The starting design was an antibody Fv that sat against a largely helical, acid-rich face of a DUF4351 domain-containing protein from Clostridium. Every structure and binding outcome described here was computed, and none was measured in an experiment.

Target sequence: MTKTLFDPEVEKRGIEKGIAEGKAELLIKLLLKKFKNLPADYKDKIMNLPINAIDRIGMDIFDIDSVEELEEYFKFSE

Starting design: VH: QITLKESGPTLVKPTQTLTLTCTFSGFLLSDSDDGTSWIRQPPGKALEWLASISFHDKKYYNPSLKSRLTVTKDTSKNQVVLTMTNMDPVDTATYYCAREDRFAFKYWGQGTLVTVSS VL: DIQMTQSPSSLSTSVGDRVTITCRASQDIINFLAWYQQKPGKAPKLLIYDATNLQSGVASRFSGSGSGTDFTFTISSLQPEDVATYFCQQYGKRLLTFGQGTKLEIK

Folding the sequences together gives this model.
Amino acid sequence: MTKTLFDPEVEKRGIEKGIAEGKAELLIKLLLKKFKNLPADYKDKIMNLPINAIDRIGMDIFDIDSVEELEEYFKFSE
Amino acid sequence: QITLKESGPTLVKPTQTLTLTCTFSGFLLSDSDDGTSWIRQPPGKALEWLASISFHDKKYYNPSLKSRLTVTKDTSKNQVVLTMTNMDPVDTATYYCAREDRFAFKYWGQGTLVTVSS
Amino acid sequence: DIQMTQSPSSLSTSVGDRVTITCRASQDIINFLAWYQQKPGKAPKLLIYDATNLQSGVASRFSGSGSGTDFTFTISSLQPEDVATYFCQQYGKRLLTFGQGTKLEIK
Repeated sequence: MTKTLFDPEVEKRGIEKGIAEGKAELLIKLLLKKFKNLPADYKDKIMNLPINAIDRIGMDIFDIDSVEELEEYFKFSE
Repeated sequence: QITLKESGPTLVKPTQTLTLTCTFSGFLLSDSDDGTSWIRQPPGKALEWLASISFHDKKYYNPSLKSRLTVTKDTSKNQVVLTMTNMDPVDTATYYCAREDRFAFKYWGQGTLVTVSS
Repeated sequence: DIQMTQSPSSLSTSVGDRVTITCRASQDIINFLAWYQQKPGKAPKLLIYDATNLQSGVASRFSGSGSGTDFTFTISSLQPEDVATYFCQQYGKRLLTFGQGTKLEIK
């Protein structure tokens, strides 16, 4: 019996991607407020982070003193 | 293969300064974006984090020990160095260096026991 | 500071039994928790990171669960080589803290 085109796993992945994208967009706005500028490739890197890495940057935001320190978080996208 | 090795004195007297060196093999510190930490374990007791140094030389210290600790990195020697002043017998412990991978400690040195006694 | 309360402090059980160890964080740490195994005279070995993720090369009988403040480490079927002390460690803040450990023995 052939399954329908709807797949609960595809819907779940879509919801998770939307949450991650929303959190990443907010995080980028906060970082721009804090640092005034970000390298263009950093915005793309942040958009590609998993939710837990985005959350970790948010938890650390008051302890991040320079844009270069964000490099420590980009390895989570592996 | 990545390895870490702690080196330094194994016996110090109270009030002396301890200097420990972590030497990395299998990669260059200049090429890595991971942090390095010093962690100690008194005999039969829990692990205690001492200090960390990031790829960009940002330094973090355990607040209860901050006045006694200095961590530095020498990429030309592929080493991370911990200095701890005013040693006391309660500081007797095995001292580890450890390397982060995704902020967890995947790579550990074998540890070096430092005994503080008169 | 984030205190980690680990329980039990020791556990003696039989080969093949299910083992459960818990850690409670004094503050919400999301999923920033690791579990380590330490055998006498050796450095800790990372087993689980980010609360649930099995480190490469670690046997599948080890697992972790939980988020926020309450975390559980499980060995589904205890093996003789699992005799060790197990620690949790939080990394939700830069002041890293460890649980006191659970000494696991076989009857």

With residues numbered sequentially along each chain, VH covered the target from Asp63 to Phe76. VH Lys58 formed salt bridges with target Asp65 and Glu69, and VH Phe103 lay against target Arg56, Tyr73 and Phe76. VL held the neighboring stretch, from target Asn52 to Met59, and also reached across to target Glu72.

The first trial made the edit VL Tyr91Asp in CDR-L3, where the tyrosine's backbone hydrogen bonded to target Arg56. In the prediction, the edit seemed to leave affinity intact, and the starting design was retained. The aspartate kept the backbone bond and formed a salt bridge with target Arg56, as did VL Asp50, while VL Lys93 replaced VL Arg94 as the partner of target Glu72. The charges apparently rearranged without a net gain.

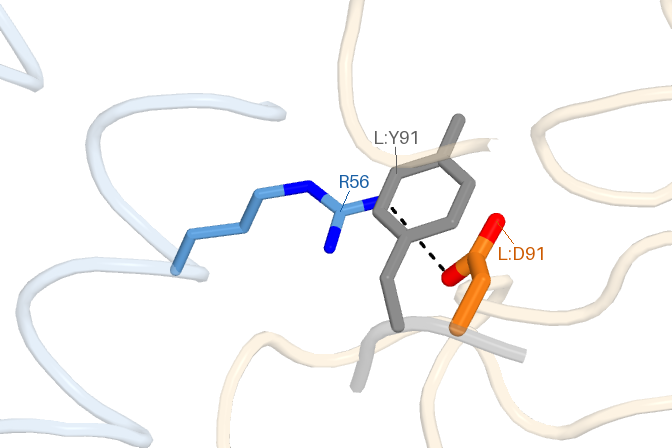
VL Tyr91Asp beside target Arg56, with the old side chain in gray, the new one in orange and the target in blue. Each close-up shows one of several predicted models, with close polar atoms joined by dashes; the text follows the consensus of the predictions, so the two can differ.

Trial 2 made VH Asp34Asn in CDR-H1, neutralizing a residue that had formed a salt bridge with target Lys75. Benchmarked against the best design so far, the variant ranked about equally for predicted binding and was not kept. The asparagine still rested against the lysine, which suggested that this charge pair contributed little on balance.

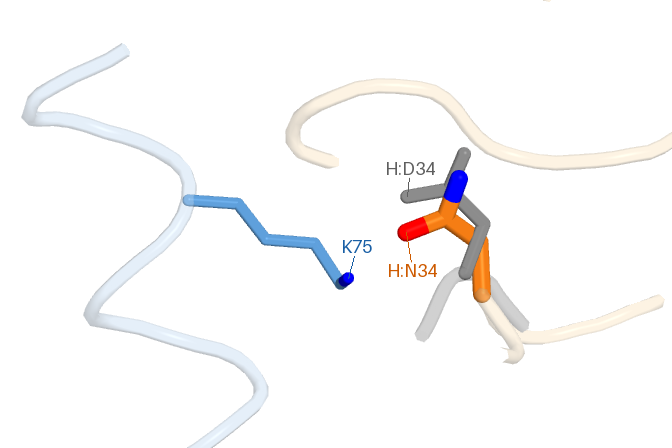
VH Asp34Asn beside target Lys75.

Trial 3 combined VH Arg102His with VL Phe32Leu. The arginine, in CDR-H3, had lain against target Phe76, and the phenylalanine, in CDR-L1, against target Asn52 and Arg56. The result was predicted to bind about as tightly as the best design so far, and neither edit was kept. The histidine still met target Phe76, while the leucine held target Asn52 but lost Arg56. Elsewhere, VH gained contacts with target Glu72 and Lys75 and lost hydrogen bonds to target Asp63 and Glu68, so the changes may have offset one another.

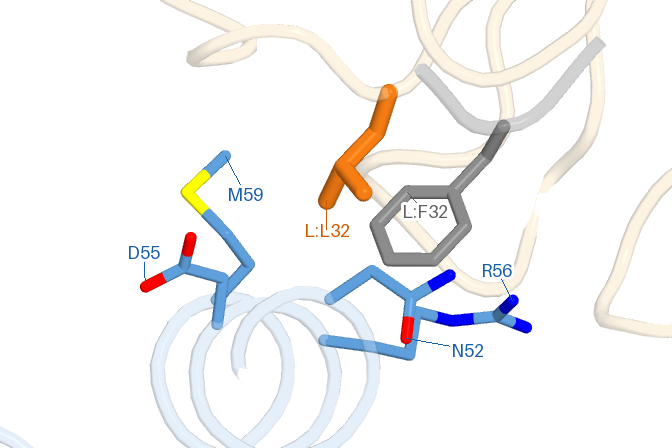
VL Phe32Leu with target Asn52, Asp55, Arg56 and Met59.

In trial 4 the binder was changed by VL Phe32Gln, which put a polar amide where the ring had met target Asn52 and Arg56. What followed for predicted binding was severe impairment, and the edit was dropped. The variant could not be placed reliably on the target, so its contacts offered no explanation. Since leucine had been tolerated in the preceding pair, the position probably needed a hydrophobic side chain.

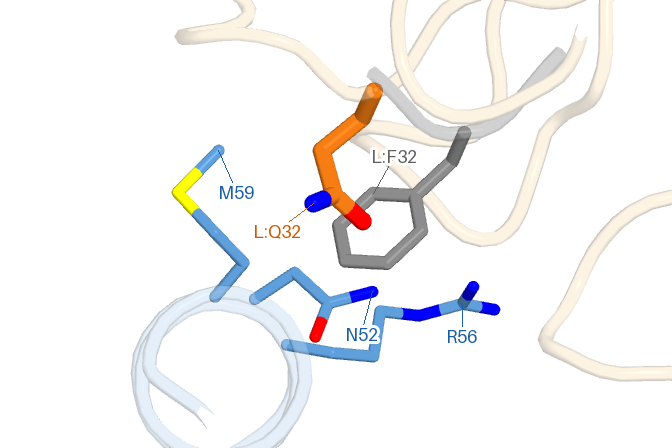
VL Phe32Gln with target Asn52, Arg56 and Met59.

Trial 5 made VL Lys93Ser at a CDR-L3 position with no consistent target contact. Predicted affinity rose relative to the best design so far, and the edit was carried forward. The serine only grazed target Arg56, while VH Asp33 settled against target Lys75. These contacts did not clearly explain the gain, although removing a positive charge near the target's arginine may have helped.

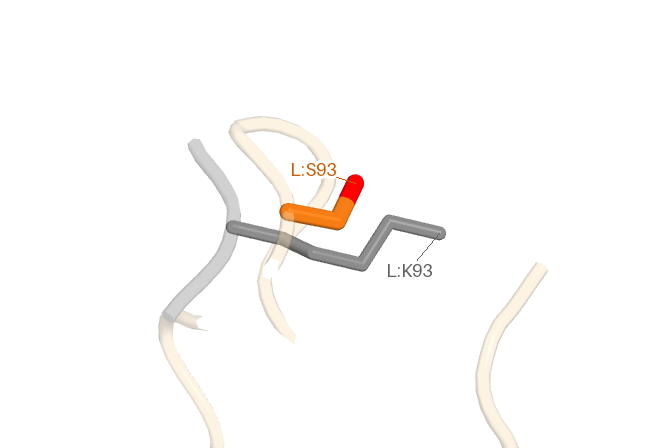
VL Lys93Ser, with no target residue near enough to be drawn.

Trial 6 repeated VL Tyr91Asp, now with VL Ser93 in place and the tyrosine's backbone still bonded to target Arg56. The edit seemed to diminish predicted affinity and was set aside. As before, the aspartate preserved the backbone bond and added a salt bridge to that arginine. In neither background did the bridge bring a gain, perhaps because stripping water from a carboxylate and losing the ring's bulk cost at least as much as the pairing returned.

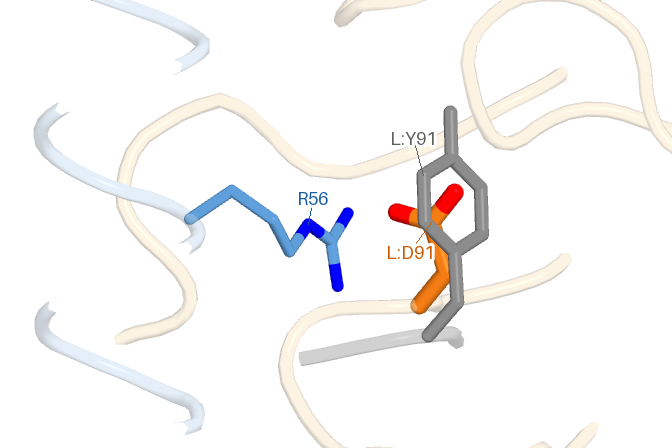
VL Tyr91Asp next to target Arg56.

Trial 7 made VH Asp33Tyr in CDR-H1. The aspartate had engaged target Lys75 through packing, a salt bridge and a backbone hydrogen bond. Against the best design so far, the variant ranked far lower for predicted binding and was discarded. The binder adopted a different pose, with the tyrosine against target Ala53, Arg56, Tyr73 and Phe76. Much of that patch had belonged to VH Phe103, so the new ring may have competed for it and upset the wider interface.

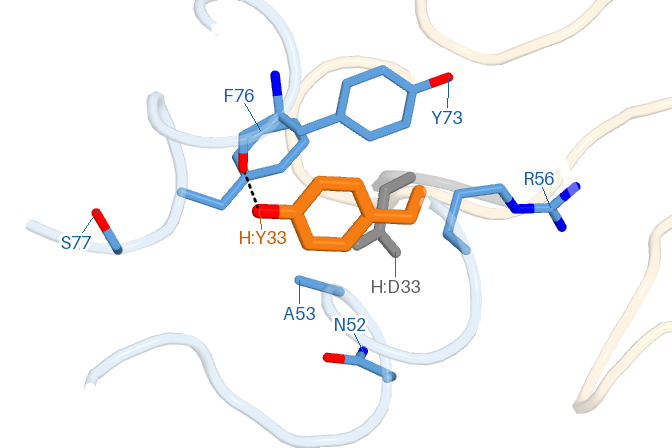
VH Asp33Tyr with target Ala53, Arg56, Tyr73 and Phe76, the earlier binder superimposed on the variant's pose.

Trial 8 evaluated VH Asp33Asn, which kept the shape of the residue facing target Lys75 but removed its charge. The variant was modelled as roughly as tight a binder as the best design so far, and the aspartate stayed. The asparagine retained the packing and backbone bond without the salt bridge, implying that a negative charge was dispensable here. VH Phe103 also reached target Glu72, though the similarly charged VH Glu100 drew near that glutamate too.

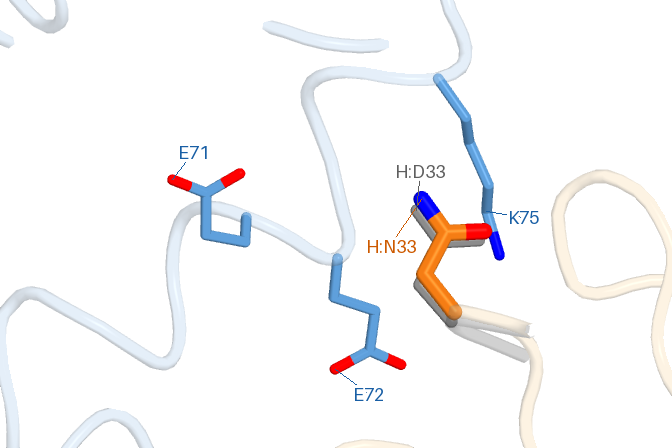
VH Asp33Asn with target Glu71, Glu72 and Lys75.

In trial 9 the binder was changed by VL Arg94Lys. This CDR-L3 arginine had formed salt bridges with target Asp60 and Glu72 and a hydrogen bond with target Tyr73, while lying near the positive charge of target Arg56. There was essentially no net effect on predicted binding, and arginine was retained. The lysine kept the bridge to target Asp60 and leaned on target Asp63. Its lost bonds may have been balanced by less repulsion from target Arg56.

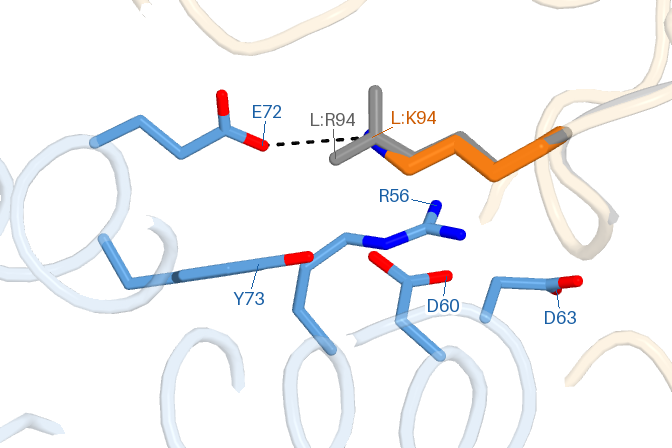
VL Arg94Lys among target Arg56, Asp60, Asp63, Glu72 and Tyr73.

Trial 10 made VL Arg94Tyr, replacing the same link to target Asp60, Glu72 and Tyr73 with a neutral aromatic residue. Computed affinity fell sharply relative to the best design so far, and the edit was rejected. No dependable pose emerged. The contrast with lysine suggested that this acidic part of the target called for a flexible, positively charged side chain.

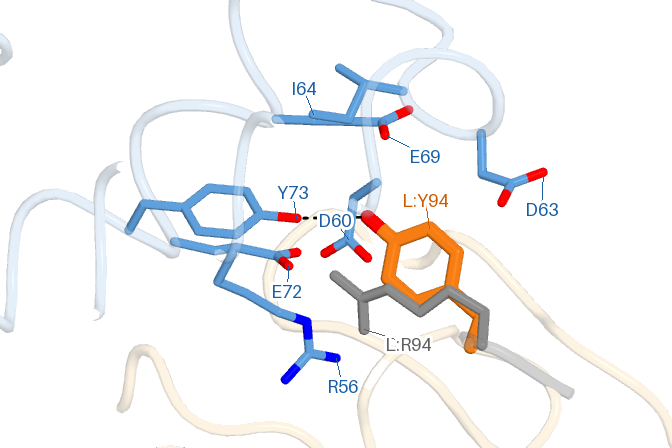
VL Arg94Tyr with nearby target residues including Asp60, Asp63, Glu72 and Tyr73.

Trial 11 made VH Asp33Lys, reversing the charge of the residue paired with target Lys75. The edit seemed to enhance predicted affinity and was carried forward alongside VL Ser93. The new lysine kept the backbone bond to target Lys75 and formed a salt bridge with target Glu71, against which VH Phe55 now also rested. VH Glu100 again came near target Glu72. Since merely removing the charge with asparagine had made little difference, the gain probably came from a positive side chain long enough to reach target Glu71.

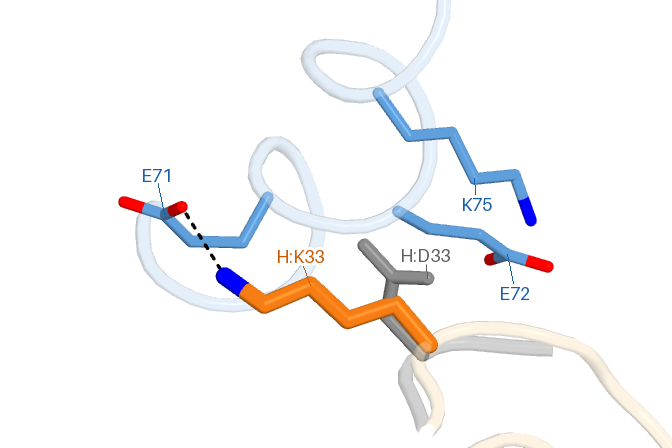
VH Asp33Lys with target Glu71, Glu72 and Lys75.

Trial 12 combined VH Lys33Tyr with VH His56Gln. The lysine had held target Glu71 and Lys75, while the histidine, in CDR-H2, had rested on target Glu68 and bonded to its backbone. Benchmarked against the best design so far, the pair ranked far lower for predicted binding and was dropped. The pose changed, with the tyrosine again on target Ala53, Arg56, Tyr73 and Phe76, and the glutamine bonding to target Glu69, Glu72 and Tyr73. The tyrosine was the likelier cause, having behaved much the same way alone.

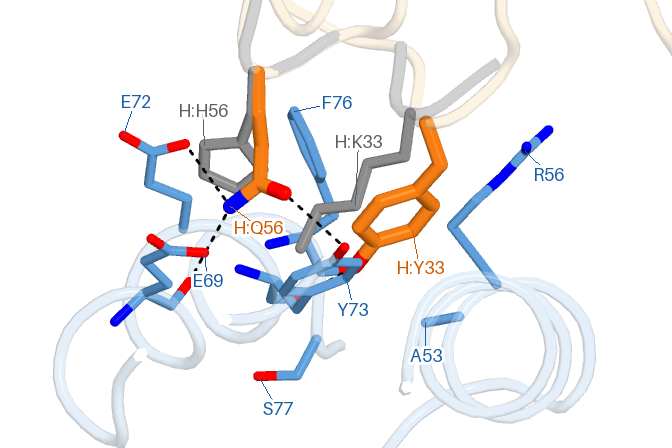
VH Lys33Tyr and VH His56Gln with target Arg56, Glu69, Glu72, Tyr73 and Phe76, the earlier binder superimposed on the variant's pose.

Trial 13 evaluated VH His56Gln together with VL Leu95Arg. The histidine had contacted target Glu68, whereas the leucine, in CDR-L3, had no lasting target partner. The result was predicted to be a tighter binder than the best design so far, and both edits were kept. The glutamine preserved the bond to the backbone of target Glu68 without the packing, the arginine formed a salt bridge with target Asp63, and VH Phe103 gained contact with target Lys75. The added charge pair was a plausible contributor, but neither edit was tested alone, so the credit could not be divided.

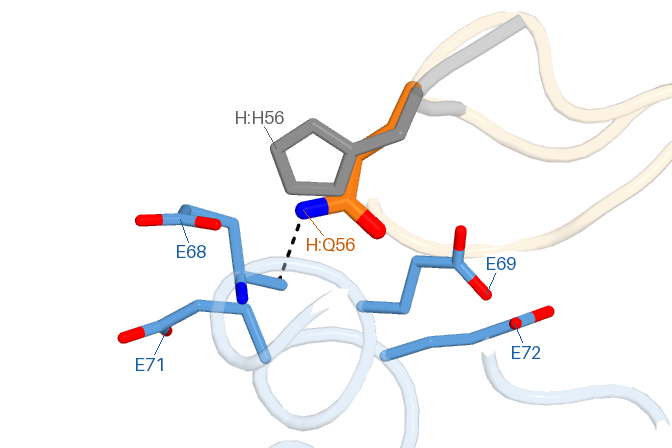
VH His56Gln with target Glu68, Glu69, Glu71 and Glu72.

In trial 14 the binder was changed by VH Arg102Lys, where the arginine had lain against target Phe76. No appreciable change in predicted binding followed, and the edit was not adopted. The lysine made the same contact, probably because its hydrocarbon stem could cover the ring much as the arginine's had.

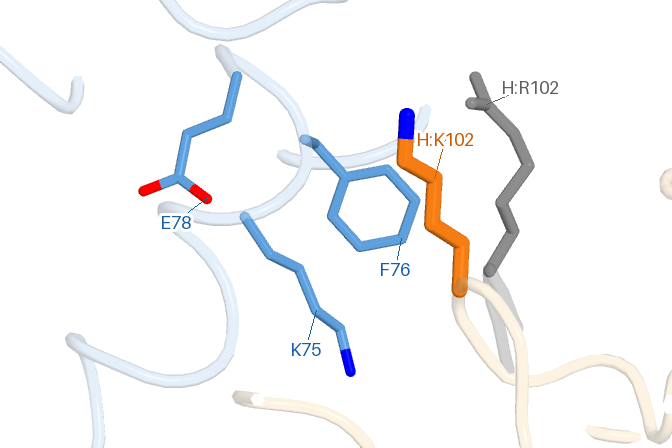
VH Arg102Lys with target Lys75, Phe76 and Glu78.

Trial 15 made VH Arg102Phe, exchanging that same neighbor of target Phe76 for an uncharged ring. Predicted affinity stayed about level with the best design so far, so arginine remained. The phenylalanine touched target Lys75 as well as Phe76. Together with the histidine and lysine variants, this suggested that the position supplied packing surface and had no particular need for charge.

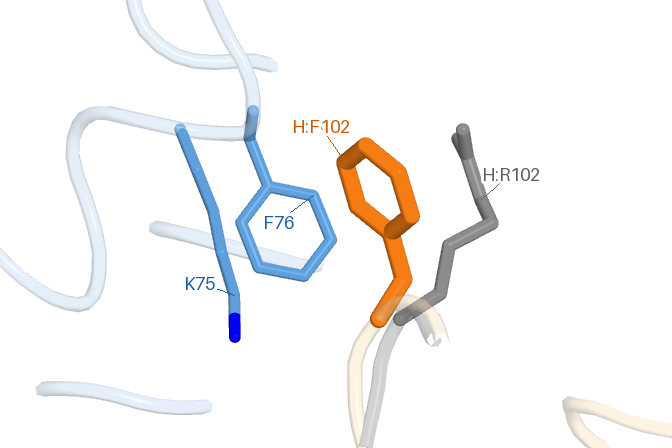
VH Arg102Phe with target Lys75, Phe76 and Glu78.

Trial 16 paired VL Asp50Ser with VL Arg94Tyr. The aspartate, in CDR-L2, had hydrogen bonded to target Asn52, and the arginine had engaged target Asp60, Glu72 and Tyr73. The pair seemed to diminish predicted affinity greatly and was rejected. The serine kept the bond to target Asn52, but the tyrosine gave up the arginine's bonds and simply lay against target Asp63, while VH Phe103 lost touch with target Lys75. The tyrosine probably accounted for much of the loss, given its earlier effect alone, although a cost from the serine could not be excluded.

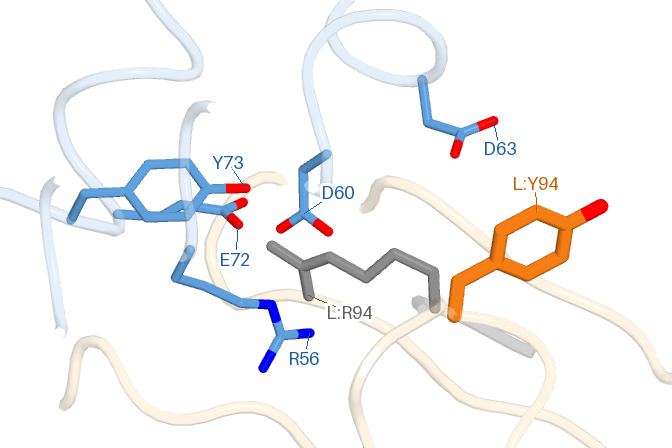
VL Arg94Tyr among target Arg56, Asp60, Asp63, Glu72 and Tyr73.

The best design overall was that of trial 13, carrying VH Asp33Lys, VH His56Gln, VL Lys93Ser and VL Leu95Arg. It ranked far above the start for predicted binding, and its interface was modelled with confidence.

Final design: VH: QITLKESGPTLVKPTQTLTLTCTFSGFLLSDSKDGTSWIRQPPGKALEWLASISFQDKKYYNPSLKSRLTVTKDTSKNQVVLTMTNMDPVDTATYYCAREDRFAFKYWGQGTLVTVSS VL: DIQMTQSPSSLSTSVGDRVTITCRASQDIINFLAWYQQKPGKAPKLLIYDATNLQSGVASRFSGSGSGTDFTFTISSLQPEDVATYFCQQYGSRRLTFGQGTKLEIK

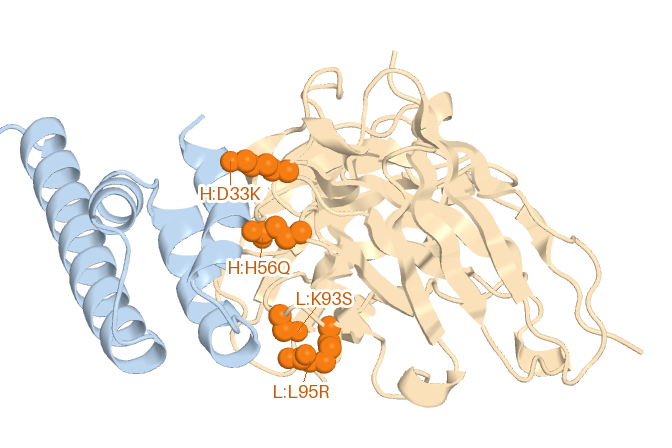
The whole final complex, with the target in pale blue, the binder in pale orange and the side chains that differ from the start as orange spheres.

Against this target, the predictions favored long, positively charged side chains facing the acidic residues: VH Lys33 at target Glu71, VH Lys58 at target Asp65 and Glu69, and arginine or lysine at VL 94 near target Asp60. They also favored VL Arg95 at target Asp63, at least in company with VH Gln56 at the backbone of target Glu68. Hydrophobic packing completed the interface, with VH Phe103 on the patch around target Tyr73 and Phe76, and VL Ile30 and Phe32 along the helix from target Asn52 to Met59. Of these, VH Lys58, VH Phe103 and VL Ile30 were never varied, so their importance was inferred from contacts alone.

Charge was not favored everywhere: serine outranked lysine at VL 93, and VH 34 and VH 102 both tolerated neutral residues. The predictions argued against tyrosine at VH 33 or VL 94, glutamine at VL 32, and aspartate at VL 91, whose extra salt bridge never improved the ranking.